Designing a minibinder against bacterial L-rhamnose mutarotase

Target L-rhamnose mutarotase: MEIRNQESRISNSQEQSMFSRGLCMKLRPGCYAEYKRYHDELWPELAKSMSDNDVSMAIFRHGDRLFLHTAAPSEEHWARSRNVDVLDKWHEVMKALLETDENGEIIFDDLETAFEFGIFKD

Starting binder: SKYLEKQIKEINKKHKVFQKKLKKYKKKAEEKGDEELAKEIEELIEEVSKLYSKFQEAVKEGASSSKVERLANSLIILFYKGLRLIRKVLKPQ

All structures and outcomes here were computed, not measured, with each design judged at its predicted interface.

The first variant made K6→D and Y80→H in the starting binder, the initial reference. K6 had formed a salt bridge with target D110, and Y80 had rested against target E75 and E76. Predicted affinity was far lower. H80 hydrogen-bonded to target E75, but D6 set a negative charge beside target D110, a likely source of repulsion.

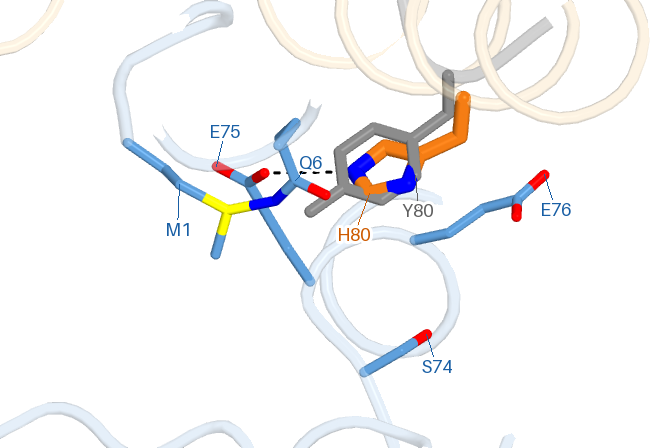
Y80→H near target E75 and E76, with the old side chain gray, the new one orange and target residues blue. In every panel, a dashed line is a polar contact in that particular model; some don't hold up in repeat predictions, and the text doesn't count them.

Next, K6→T and I77→V altered the same salt bridge and an isoleucine lying against target A79 and R80. As modeled, the pair appeared to impair binding. T6 only grazed target D110 and V77 no longer reached target A79, so lost charge pairing or looser packing could have been responsible.

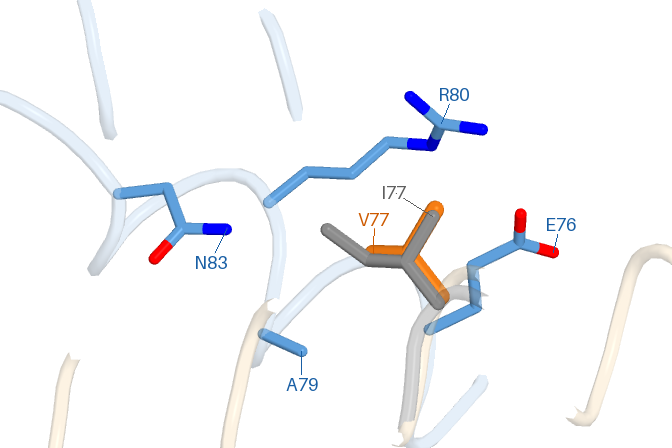
I77→V near target A79 and R80.

Y25→R, S66→T, E69→I and N73→L came together. On the target, Y25 had brushed E7, S66 had hydrogen-bonded to D88, E69 had paired with R82, and N73 had touched A79. The computed binding call was a large loss. No reliable bound arrangement emerged, leaving the cause unresolved.

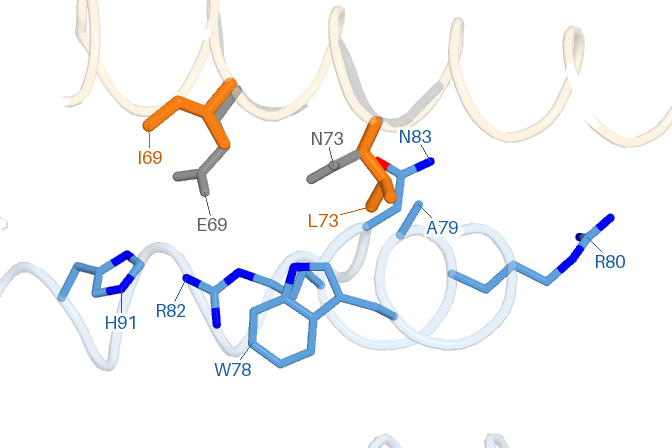
N73→L and E69→I overlaid on the reference pose, near target A79 and R82.

S1→L and K6→R replaced a serine that skimmed target D101 and I106 to F108, and the lysine paired with target D110. Predicted affinity rose, and this variant became the reference. L1 made a backbone-to-backbone hydrogen bond with target D110, while R6 kept the salt bridge despite nearby target R21. Binder Y3 switched its hydrogen bond from target R21 to W78. The added backbone pairing may have anchored the binder's N-terminus.

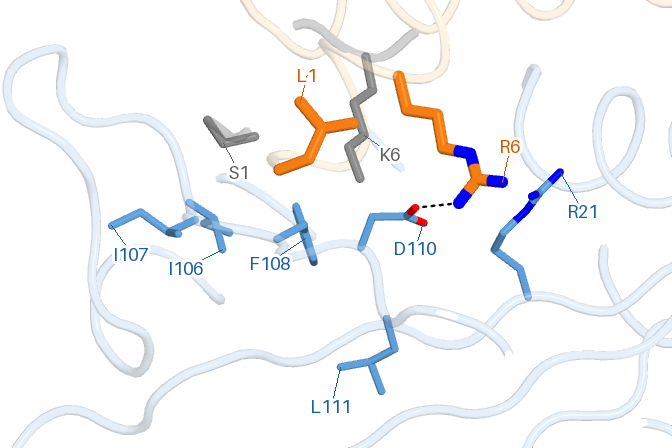
K6→R and S1→L near target R21, F108 and D110.

The next variant combined Y3→F, E10→T, I76→L and Y80→F. Y3 had contacted target R21, L23, W78 and F108, while the other three bordered target E75. In the model, binding appeared severely impaired. The binder could not be placed with confidence. Removing the Y3 hydroxyl, a hydrogen-bonding group, may have contributed, but that change was not isolated.

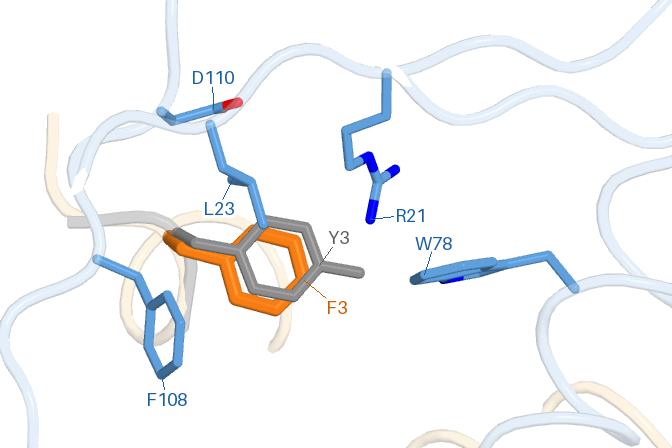
Y3→F among target R21, L23, W78 and F108.

K2→S, S65→N, S66→N and E69→R followed. K2 and E69 had formed salt bridges with target D101 and R82, respectively. S65 had a backbone hydrogen bond with target E105, and S66 scarcely reached target D88 and H91. The prediction was a gain in binding, and all four changes were carried forward. Both bridges disappeared and N65 kept the backbone bond. N66 settled against target D88 and hydrogen-bonded to target H91, which R69 also touched. A closer fit to this target helix plausibly outweighed the lost bridges.

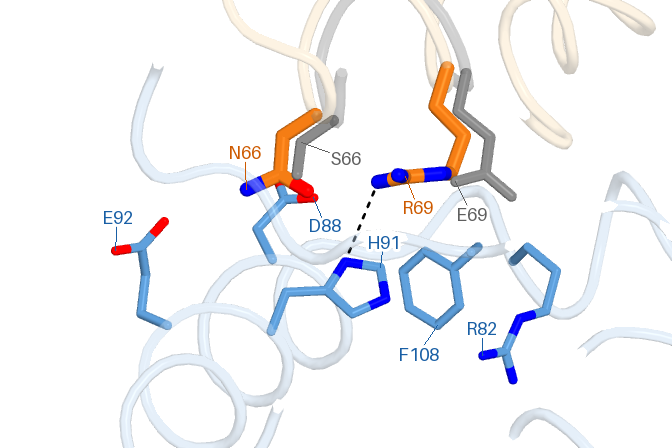
E69→R and S66→N near target R82, D88 and H91.

R70→L was paired with L83→I. R70 had hydrogen-bonded to target N83, lain against V84 and bridged to D85 and D88, while binder L83 had touched target Q6 and I10. Computed affinity fell far below that of the reference. L70 retained only packing with target N83, and I83 hardly met target I10. Leucine cannot replace arginine's polar bonds at this acidic patch, which probably explained much of the drop.

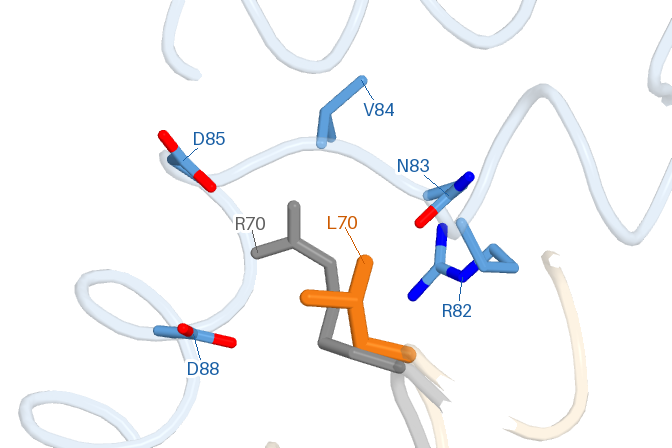
R70→L near target N83, D85 and D88.

Then came L1→F, Y3→R, I77→Y and F79→M. On the target, L1 had bonded to the D110 backbone, Y3 had sat among R21, L23 and F108, I77 had covered A79 and R80, and F79 had touched M1. Modeled binding was much weaker, with no dependable pose. Arginine beside target R21, or a bulky ring at binder position 77, may have been poorly tolerated.

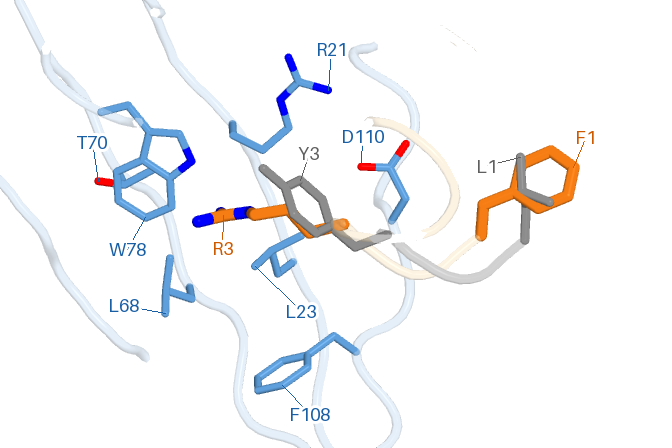
Y3→R and L1→F overlaid on the reference pose, near target R21, F108 and D110.

L1→R and F18→I changed the backbone partner of target D110 and a ring resting on target I3. The computed call was a gain, making this the new reference. R1 kept the backbone bond, I18 had no steady target contact, and binder E10 gained a salt bridge with target R21. That bridge may have helped, but the changed residues' own contacts did not explain the improvement.

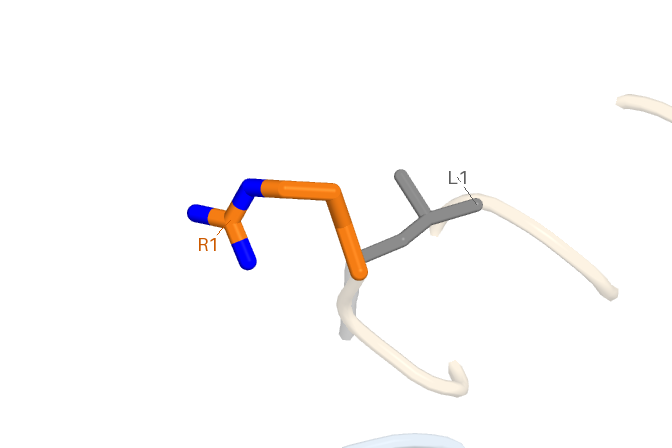
L1→R, with no target residue close enough to be drawn.

R6→K and V17→K involved the arginine paired with target D110 and a valine without a stable target contact. Expected affinity was about the same, and the reference stood. K6 preserved the salt bridge and K17 found no lasting partner, suggesting that either positive side chain could serve at position 6.

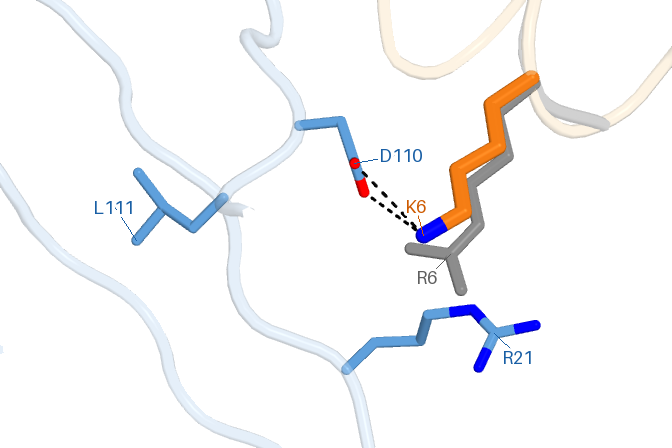
R6→K near target R21 and D110.

Another variant carried R1→S, R69→S, N73→F and I77→R. On the target, R1 had bonded to D110, R69 had touched H91, N73 had met A79 and N83, and I77 had covered A79 and R80. The model indicated sharply impaired binding and gave no trustworthy complex. Crowding around target A79 and repulsion from target R80 were possible causes.

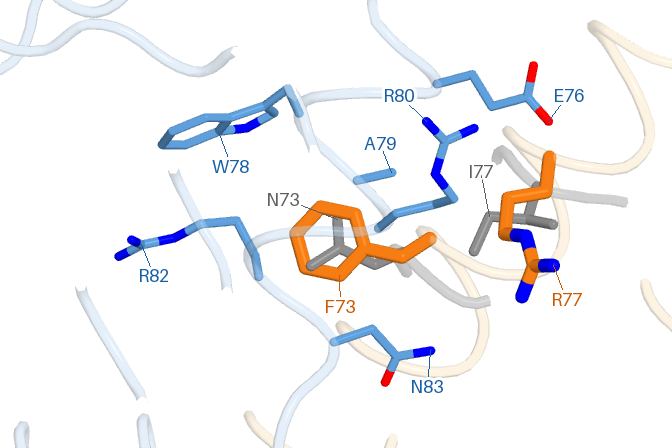
I77→R and N73→F near target A79, R80 and N83.

Y3→R and I77→S replaced the tyrosine bonded to target W78 and F108 and the isoleucine over target A79 and R80. The predicted result was a large loss of binding. No convincing pose was found, perhaps because nonpolar packing was removed at two separate sites.

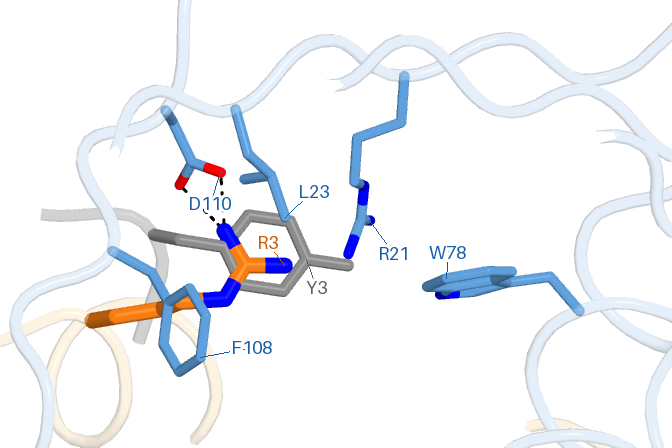
Y3→R among target R21, L23, W78 and F108.

I77→R and Y80→R changed neighboring turns of the binder's third helix, which had contacted target A79 and R80, and E75 and E76, respectively. Predicted affinity was far below the reference's, and the binder's placement was uncertain. Although the target's glutamates might attract arginine, this surface seemed to favor the original packing residues.

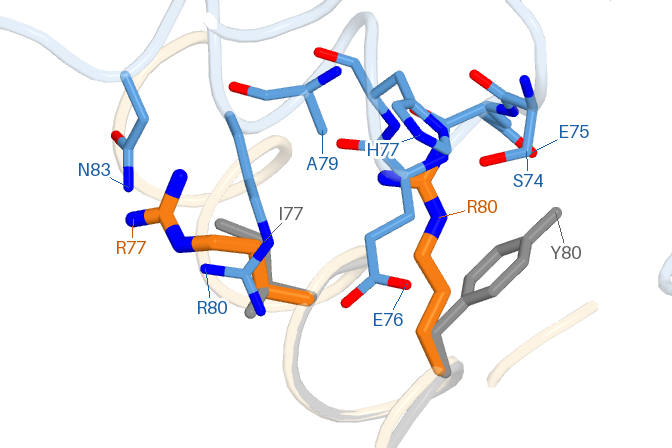
Y80→R and I77→R overlaid on the reference pose, near target E75, E76 and R80.

I18→E and N65→Q altered a residue with no consistent target contact and one with a backbone hydrogen bond to target E105. Modeled binding appeared essentially unaffected, and neither change was kept. Q65 retained that bond, reached target F108 and bonded to the target I106 backbone, while binder N66 lost its bond to the target D88 backbone. These shifts may have offset each other.

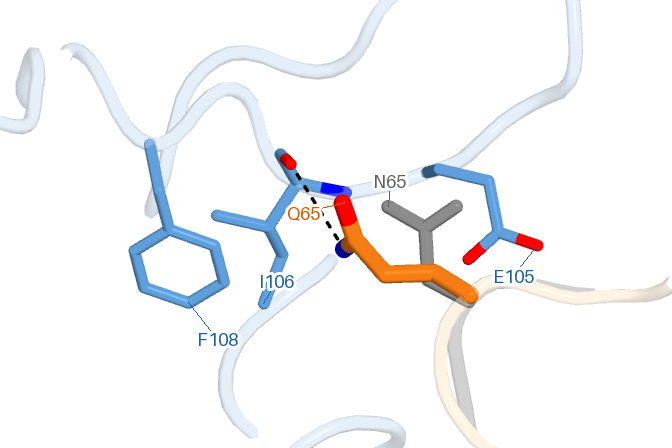
N65→Q near target E105, I106 and F108.

Y3→H and Y80→R exchanged the tyrosine nestled by target L23, W78 and F108 and the one lying on target E75 and E76. The computed call was a heavy loss of binding. Without a credible pose, lost aromatic packing could only be suspected.

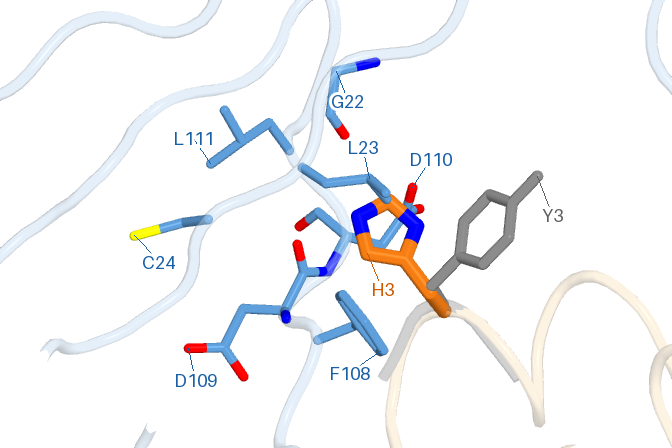
Y3→H overlaid on the reference pose, near target L23 and F108.

K14→E and R70→E reversed charges that had paired with target E75 and with target D85 and D88, respectively. Predicted affinity was much lower, and no well-defined complex formed. Both changes would put acid against acid, making repulsion the likely reason.

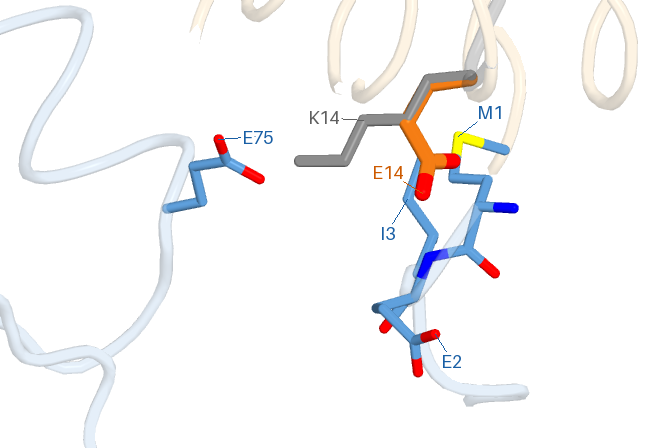
K14→E overlaid on the reference pose, near target I3 and E75.

The best design was the reference established by L1→R and F18→I, predicted to bind far better than the start. Its net changes were S1→R, K2→S, K6→R, F18→I, S65→N, S66→N and E69→R.

Final binder: RSYLERQIKEINKKHKVIQKKLKKYKKKAEEKGDEELAKEIEELIEEVSKLYSKFQEAVKEGASNNKVRRLANSLIILFYKGLRLIRKVLKPQ

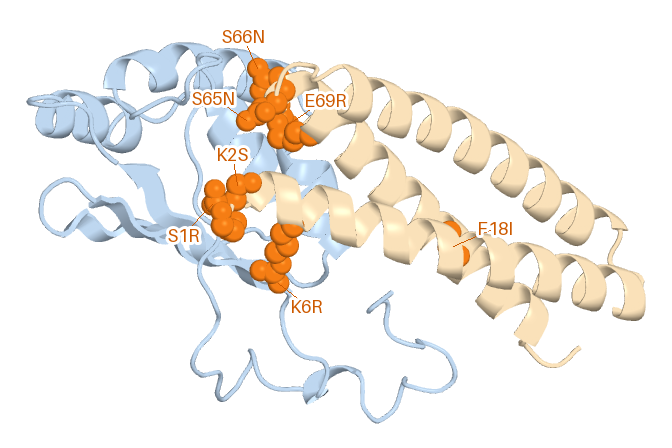
The final complex, with the target pale blue, the binder pale orange and side chains that differ from the start as orange spheres.

For this target, the predictions favor a binder whose N-terminus pairs with the backbone of target F108 and D110, with tyrosine at position 3 and arginine or lysine at 6. They favor positive binder residues opposite the other acidic sites, with K14 facing target E75 and R70 facing target D85 and D88. Along the binder's third helix, they favor an amide at 65, N66 and R69 toward target H91, and I77 and Y80 against the target helix spanning E75 to R80.

They disfavor acids at binder positions 6, 14 and 70, leucine at 70, and replacement of Y3, I77 or Y80. Every variant combined changes, so these preferences for single positions remain inferences.